Target, nucleoside 2-deoxyribosyltransferase: MASMAPPAQVIKAPARPQQTHRLSVFLAGTTSATGERDWRDALSNSLADQPVTLFNPKRTDWDSTWREDSSDKRWADQIQWELDMQDVADVIVVLFHGVTPAPISLAEMGMASRTGKLIACALDGYSKQGYVEAVCRKYKAPFVRNEDDLRRVVIERLGELRTGSAGR

Starting nanobody, numbered sequentially along the chain: QVKLQESGGGLVQPGGSLRLSCASSVPLSRIHKMGWYRQAPGKQRELVAGIDIIGSSYYADSVKGRFTISRDDAKNTVFLQMNSLTTEDTAVYYCNAMANYGLRLYDYWGQGTQVTVSS

This is the structural model for those sequences.
Amino acid sequence: MASMAPPAQVIKAPARPQQTHRLSVFLAGTTSATGERDWRDALSNSLADQPVTLFNPKRTDWDSTWREDSSDKRWADQIQWELDMQDVADVIVVLFHGVTPAPISLAEMGMASRTGKLIACALDGYSKQGYVEAVCRKYKAPFVRNEDDLRRVVIERLGELRTGSAGR
Amino acid sequence: QVKLQESGGGLVQPGGSLRLSCASSVPLSRIHKMGWYRQAPGKQRELVAGIDIIGSSYYADSVKGRFTISRDDAKNTVFLQMNSLTTEDTAVYYCNAMANYGLRLYDYWGQGTQVTVSS
């Protein structure tokens, strides 16, 4: 009888966990309303049976009137959480949707590209899709153009990381 | 480069306790995650417990509730408190650290410390 893997743990900003799974994924990328289903929810649901911690920076109580600098503690705490969880995560997923410019996501992709943690998805229509692909090619990070391929590559990467640390 | 030195292993009776220590040659703030694996004769090395740079911990199912991992940044040391030991816990325990060297994450390993649980 095969044992069931522990379910995925979703940690939403600004929560800081006491215990996690060994492997974790940070879900960076487009957070603006796009008129389409929430890609972070879709990816999280597809990983629900994996023993993985998912860091989700998107929150429903985000207020567009917050100042976006250190004078606003709410904004500053969110940014620090995002930076800290990216340091913790083993995999950093960055998804670029075609309807948004996503300047923060480009910066996150740049920071992650040289860590060995990046998996990038730039959907068709994203104005900088070619640049994202070029960065990924340079640093040998996985690059995909759709959410189905993103899910497959994330699952594959998690499988690789599980076996790499087991001392096989 | 990270050097790791384990201590605290030994012989203990079933139901007993041991505390393992792993001293790091670098500040723990420079280590992505650090923890313990173990390998019994004829078996594969397996995860026991770990702790990351923000203090979140993770455990193998077989040790949850009995083992506790902790860190002391001032001493550059990670501890594994092992309670309610059974003969199934007999193994060589290896400290592991995952840390950057340049643009890559590397695994660094200690030499191992023997834990033997027998009456």
């Amino acid at each position: 009888m095969a044992s069931m893997a522990p379910p995925a743990q979703v940690i939403k900003a600004p929560a800081r966990p006491q215990q996690t799974h060994r492997l974790s994924v940070f879900l960076a990328g487009t957070t603006s309303a796009t008129g389409e289903r929430d890609w972070r929810d879709a990816l999280s649901n597809s990983l629900a049976d994996q023993p993985v911690t998912l860091f989700n920076p998107k929150r429903t109580d985000w207020d567009s009137t917050w100042r976006e600098d250190s004078s606003d503690k709410r904004w500053a705490d969110q940014i620090q959480w995002e930076l800290d969880m990216q340091d913790v995560a083993d995999v950093i997923v960055v998804l670029f949707h075609g309807v948004t410019p996503a300047p923060i996501s480009l910066a996150e992709m740049g920071m992650a590209s040289r860590t060995g943690k990046l998996i990038a998805c730039a959907l068709d229509g994203y104005s900088k899709q070619g640049y994202v692909e070029a960065v990924c090619r340079k640093y040998k990070a996985p690059f995909v153009r759709n959410e189905d391929d993103l899910r497959r590559v994330v699952i594959e990467r998690l499988g690789e990381l599980r076996t790499g640390s087991a001392g096989r | 480069q990270v050097k790791l030195q384990e201590s605290g292993g030994g012989l203990v009776q079933p139901g007993g306790s041991l505390r393992l220590s792993c001293a790091s040659s670098v500040p723990l703030s420079r280590i992505h995650k650090m923890g313990w694996y173990r390998q019994a004769p004829g078996k594969q090395r397996e995860l026991v417990a770990g702790i990351d740079i923000i203090g979140s911990s993770y455990y193998a199912d077989s040790v949850k509730g009995r083992f506790t991992i902790s860190r002391d940044d001032a001493k550059n040391t990670v501890f594994l408190q092992m309670n309610s030991l059974t003969t199934e816990d007999t193994a060589v325990y290896y400290c592991n650290a995952m840390a950057n060297y340049g643009l890559r994450l590397y695994d660094y390993w200690g030499q191992g410390t023997q834990v033997t649980v027998s009456s």

All binding outcomes here are computed from predicted structures, and neither outcomes nor structures are measured.

## Mutant 1

Problem: What does swapping the binder's Leu103 to Tyr in CDR3 do?

Solution: Predicted affinity increases, and this mutant becomes the template. The starting design has no reliable placement, whereas Tyr103 rests against target Arg114 and Tyr139 and forms a backbone hydrogen bond with Gly116. An aromatic ring plausibly suits those flat side chains.

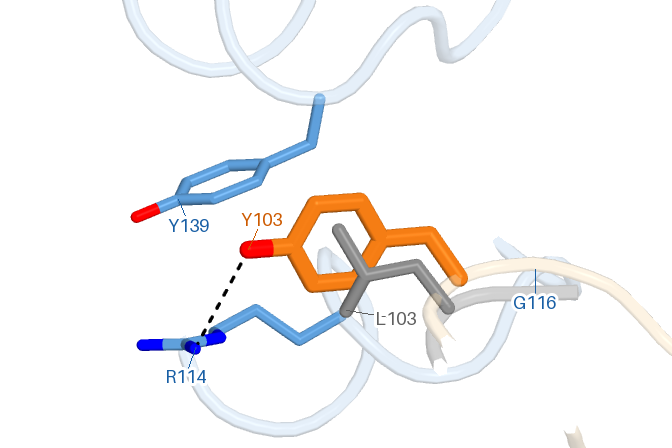
Leu103 (gray) to Tyr (orange), with target Arg114, Gly116 and Tyr139 (blue), the old binder overlaid on the new pose. The close-ups each come from a single predicted structure, whose polar contacts are dashed; a bond that most other predictions lack is treated as absent in the text.

## Mutant 2

Problem: How does Leu105 to Tyr, in the same loop, fare?

Solution: Predicted affinity decreases sharply, so Leu105 stays. Leucine only grazes target Asp90, Thr115, Lys117, Ala166 and Gly167, yet tyrosine leaves the docking uncertain. The ring may be too bulky here.

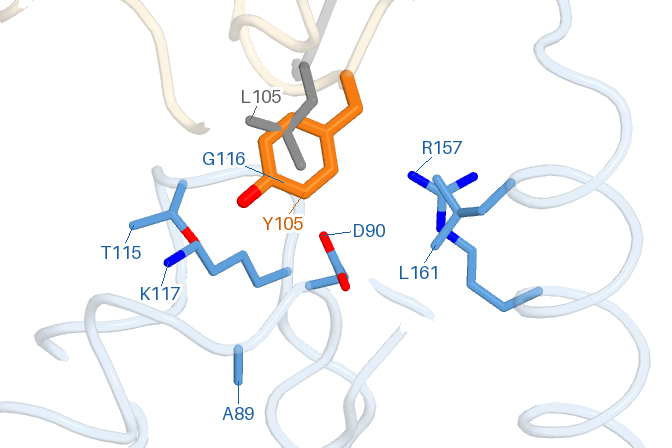
Leu105 to Tyr, with target Asp90, Thr115 and Lys117.

## Mutant 3

Problem: What follows from pairing Ile54 to Leu in CDR2 with Met98 to Leu in CDR3?

Solution: Predicted affinity increases, and both swaps enter the template. Leu54 keeps isoleucine's packing against target Met85 and Val88 and adds Asp84, while residue 98 still just brushes target Asp90.

Elsewhere, binder Lys33 loses a potentially repulsive approach to target Arg22, and binder Ile53 and Asn100 lose contacts with target Asp87 and Thr115, respectively. Neither swap can be credited alone.

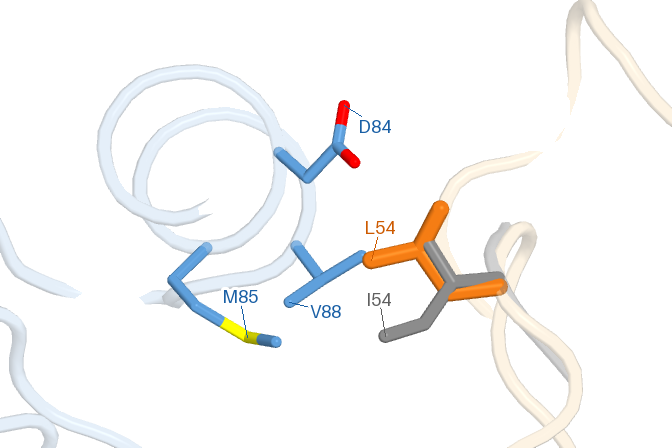
Ile54 to Leu, with target Asp84, Met85 and Val88.

## Mutant 4

Problem: What happens on changing Tyr103 to Asp in CDR3?

Solution: A large decrease in predicted affinity keeps Tyr103 in the template. Tyrosine lies against target Arg114, while aspartate yields no dependable complex. This spot seems to need packing surface more than an opposite charge.

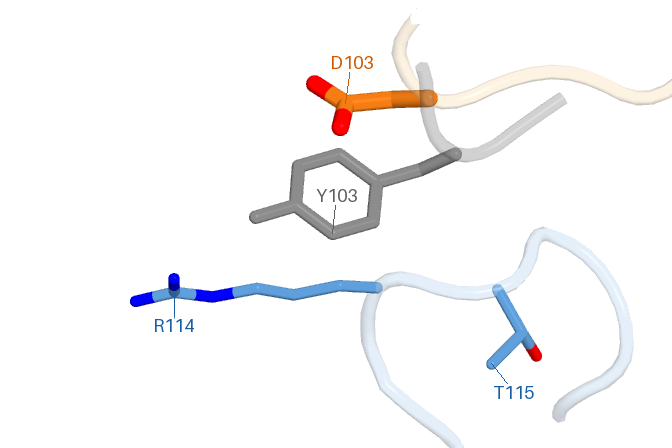
Tyr103 to Asp, overlaid on the earlier pose, with target Arg114 and Thr115.

## Mutant 5

Problem: Does Ser57 to Thr in CDR2 matter?

Solution: Predicted affinity decreases greatly, and Ser57 remains. Both residues hydrogen-bond to the backbone of target Gln18 and Thr20. Binder Leu54 loses its packing with target Met85, but the contacts do not explain so large a drop.

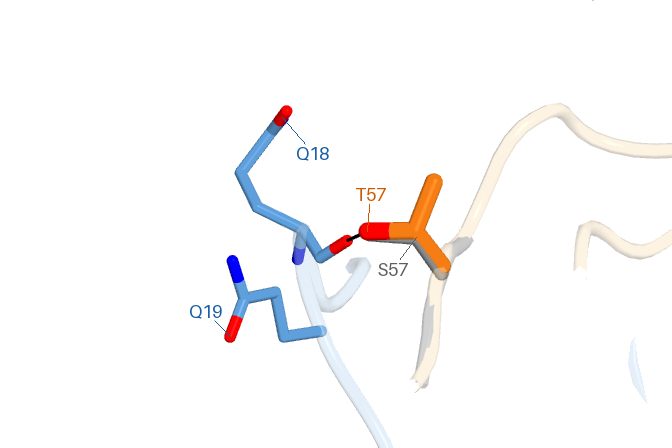
Ser57 to Thr, with target Gln18 and Gln19.

## Mutant 6

Problem: What is the effect of Asp52 to Trp in CDR2?

Solution: The swap strongly decreases predicted affinity and is dropped. Aspartate sits against target Val88; with tryptophan, the binder cannot be placed reliably. The much larger side chain probably crowds the interface.

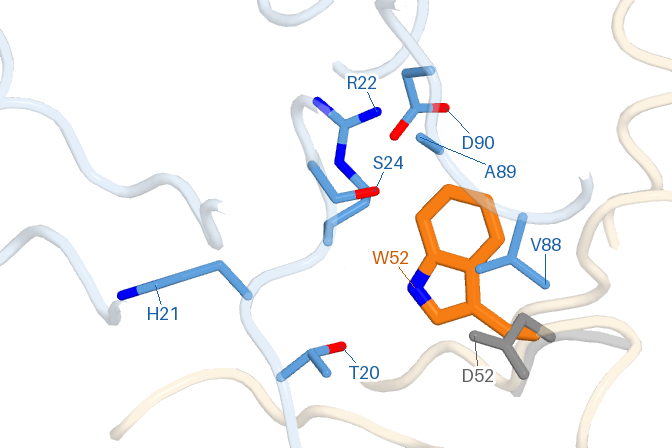
Asp52 to Trp, overlaid on the earlier pose, with target Arg22, Val88 and Asp90.

## Mutant 7

Problem: How does Arg104 to Phe in CDR3 compare with the template?

Solution: Predicted affinity decreases, so Arg104 stays. Arginine lightly touches target Thr115, and phenylalanine finds no consistent partner. So faint a contact explains little of the loss.

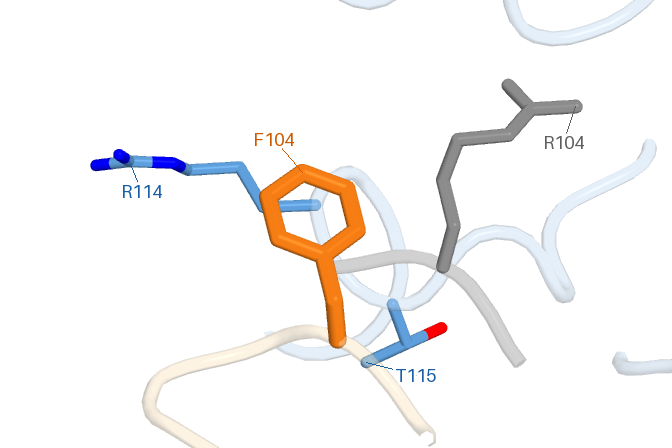
Arg104 to Phe, with target Arg114 and Thr115.

## Mutant 8

Problem: What comes of Lys33 to Asn in CDR1?

Solution: There is a steep decrease in predicted affinity, and Lys33 is retained. Lysine forms a salt bridge with target Asp90 and hydrogen-bonds to the backbone of target Arg22. Short, neutral asparagine presumably cannot replace these links, and no clear binding mode emerges.

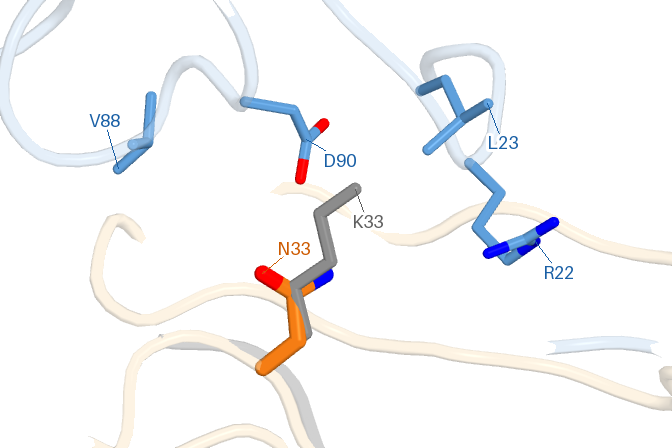
Lys33 to Asn, overlaid on the earlier pose, with target Arg22 and Asp90.

## Mutant 9

Problem: Where does Ser56 to Glu in CDR2 lead?

Solution: Predicted affinity decreases markedly, leaving the template unchanged. Serine hydrogen-bonds to the backbone of target Pro17, whereas the mutant has no trustworthy placement. Glutamate's longer, charged side chain cannot donate such a bond, which may be why.

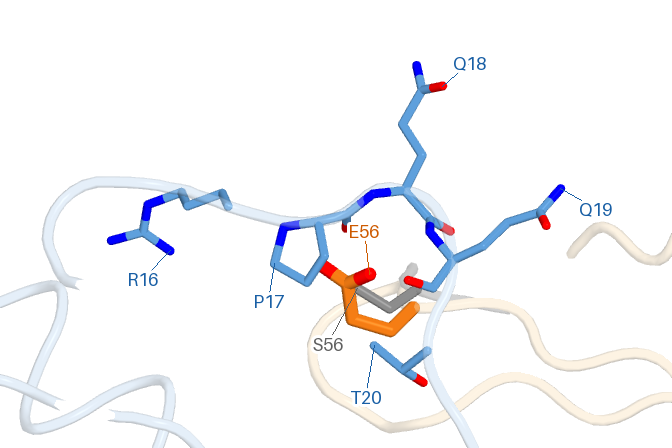
Ser56 to Glu, overlaid on the earlier pose, with target Arg16, Pro17 and Gln18.

## Mutant 10

Problem: What does Tyr58 to Val in CDR2 change?

Solution: Predicted affinity increases, and Val58 joins the template. Tyrosine contacts target His21 and Arg22; valine keeps only Arg22, and the binder shifts.

Binder His32 moves its hydrogen bond from the target backbone at Asp87 to Ala89 and gains packing against target Lys117. Binder Leu54 and Ser56 lose their contacts with target Met85 and Pro17, and binder Lys33 again nears target Arg22. The smaller side chain may permit a better overall seating despite these costs.

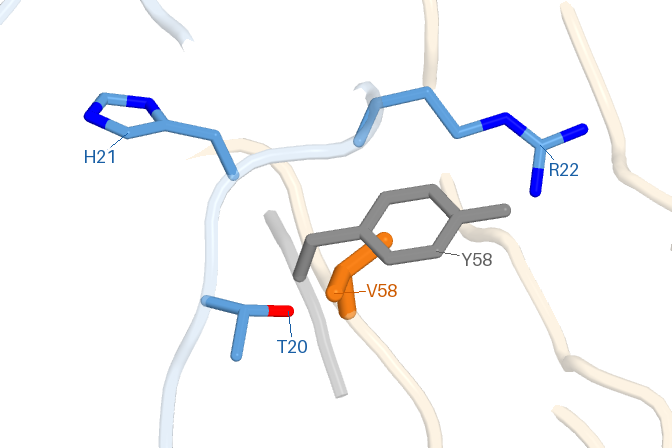
Tyr58 to Val, with target Thr20, His21 and Arg22.

## Mutant 11

Problem: How does the binder respond to Asp107 to Leu in CDR3?

Solution: Its predicted affinity decreases sharply, so Asp107 stays. Aspartate lies against target Gly164 and hydrogen-bonds to the target backbone at Ser165 and Ala166. Leucine's side chain cannot hydrogen-bond, a possible reason the docking becomes uncertain.

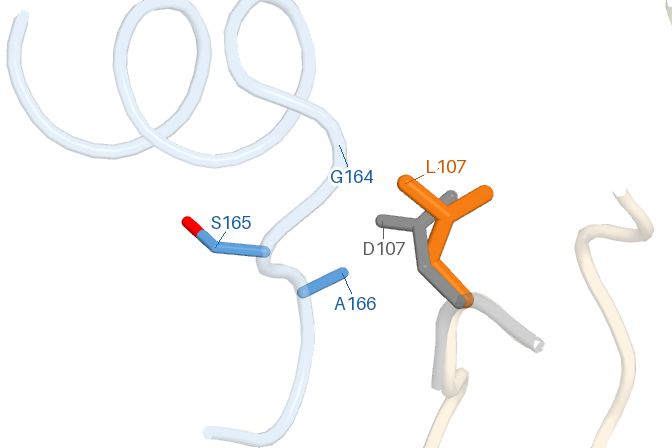
Asp107 to Leu, overlaid on the earlier pose, with target Gly164, Ser165 and Ala166.

## Mutant 12

Problem: What about Lys33 to Arg in CDR1?

Solution: A large decrease in predicted affinity follows, and lysine remains. Lys33 pairs with target Asp90 while packing against target Arg22 and bonding to its backbone. Arginine gives no reliable complex. Since asparagine also loses, lysine's shape appears to matter, and positive charge alone seems insufficient.

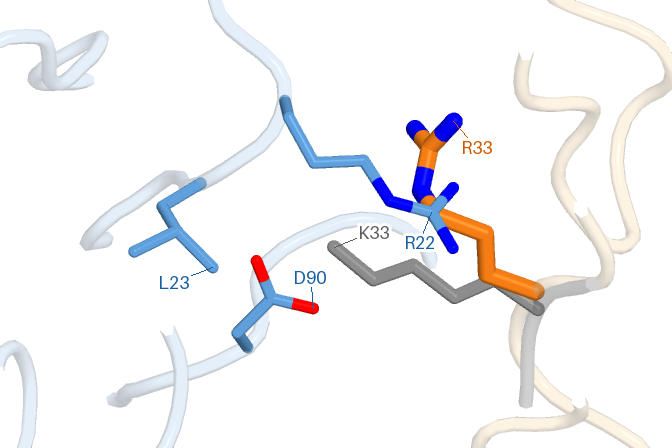
Lys33 to Arg, overlaid on the earlier pose, with target Arg22, Leu23 and Asp90.

## Mutant 13

Problem: What results from Asp107 to Asn in CDR3?

Solution: Predicted affinity decreases greatly, and the swap is discarded. Aspartate's hold on target Gly164 through Ala166 gives way to an uncertain placement. Asparagine is similar in size but, like leucine, neutral, suggesting that this backbone stretch prefers a carboxylate acceptor.

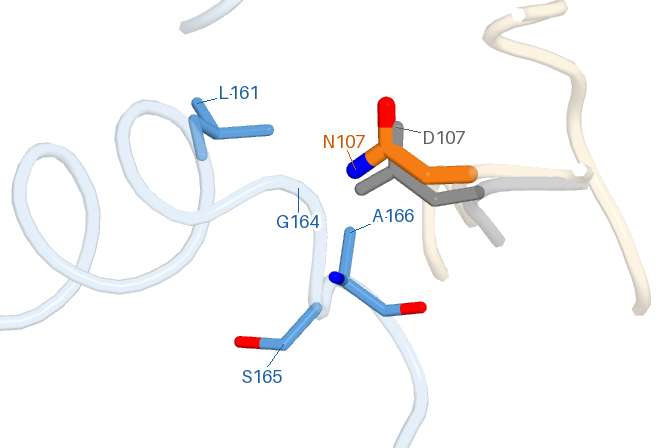
Asp107 to Asn, overlaid on the earlier pose, with target Gly164, Ser165 and Ala166.

## Mutant 14

Problem: How does Arg104 to Phe fare now that the template carries Val58?

Solution: This time predicted affinity decreases steeply, and Arg104 stays. Here arginine rests against target Gly167, while the mutant lacks a clear binding mode. Both attempts suggest that a flexible, charged side chain suits this position better than a hydrophobic ring.

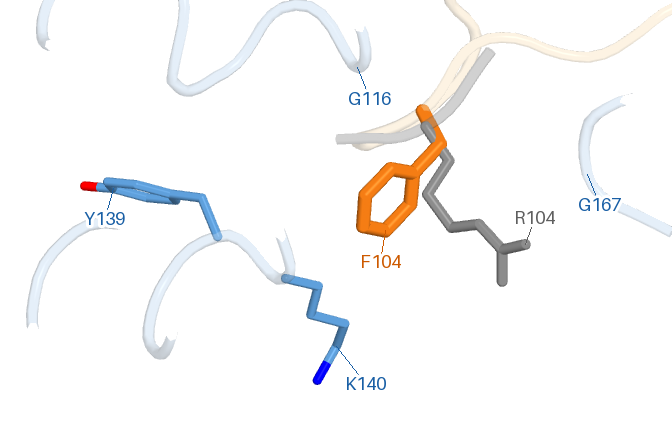
Arg104 to Phe, overlaid on the earlier pose, with target Tyr139, Lys140 and Gly167.

## Mutant 15

Problem: What does Gly102 to Asp in CDR3 bring?

Solution: Predicted affinity increases, and Asp102 is carried forward. Glycine only skims target Arg114, whereas aspartate forms a salt bridge with target Lys140.

Binder Asn100 switches its hydrogen bond from the target backbone at Thr115 to Arg114. Binder Tyr103 loses its bond to target Gly116, and binder Arg104 its packing with target Gly167. The new charge pair likely outweighs these losses.

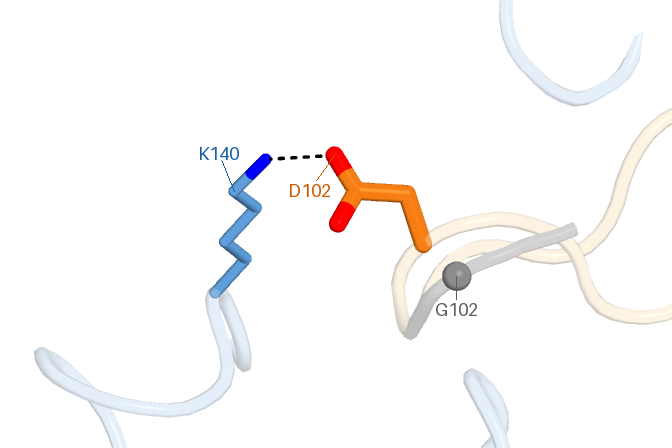
Gly102 to Asp, with target Lys140.

## Mutant 16

Problem: What happens when Leu54 to Ile in CDR2 accompanies Tyr103 to Leu in CDR3?

Solution: Together they strongly decrease predicted affinity, and neither is kept. Ile54 retains target Val88 but loses Asp84, while Leu103 contacts target Arg114 and Tyr139 as tyrosine does.

Binder Leu98, Asn100 and Leu105 lose packing against target Leu161, Thr115 and Gly116, respectively. Binder Asn100 gains a hydrogen bond to the target backbone at Thr115, and binder Arg104 a salt bridge with target Glu160. Looser packing may explain the drop, but neither swap is isolated.

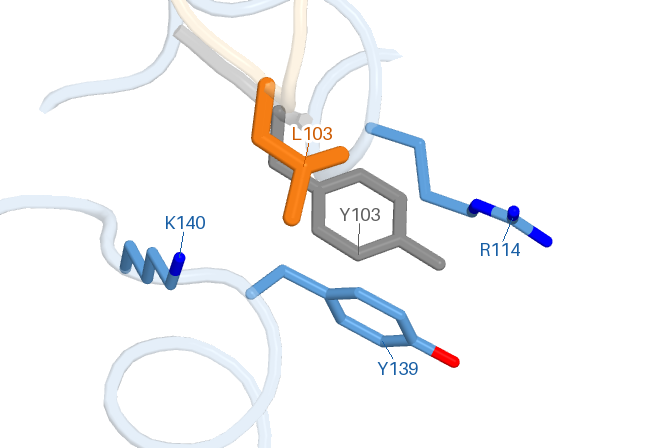
Tyr103 to Leu, with target Arg114, Tyr139 and Lys140.

## What the predictions favor

The best design is mutant 15, with far higher predicted affinity than the start and a confidently modelled interface. It carries Ile54 to Leu, Tyr58 to Val, Met98 to Leu, Gly102 to Asp and Leu103 to Tyr.

Final sequence: QVKLQESGGGLVQPGGSLRLSCASSVPLSRIHKMGWYRQAPGKQRELVAGIDILGSSVYADSVKGRFTISRDDAKNTVFLQMNSLTTEDTAVYYCNALANYDYRLYDYWGQGTQVTVSS

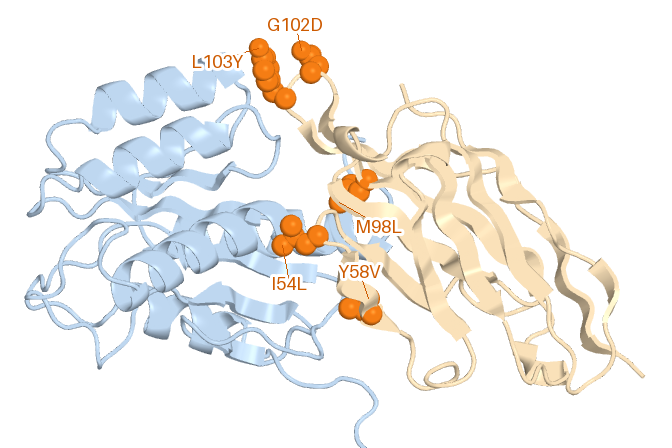
The final complex, target pale blue and binder pale orange, with side chains changed from the start as orange spheres.

In CDR1, the predictions favor Lys33 reaching target Asp90 and the Arg22 backbone, supported by binder His32. In CDR2, they favor compact Val58 against target Arg22, and Asp52 and Leu54 against target Val88, although Leu54 is tested only in paired swaps.

In CDR3, they favor acidic Asp102 opposite target Lys140, aromatic Tyr103 against target Arg114 and Tyr139, and the Asp107 carboxylate along the target backbone at Ser165 and Ala166.

They disfavor aromatic replacements at binder positions 52, 104 and 105, and acidic ones at 56 and 103. Even the conservative swaps Lys33 to Arg, Ser57 to Thr and Asp107 to Asn carry large predicted costs.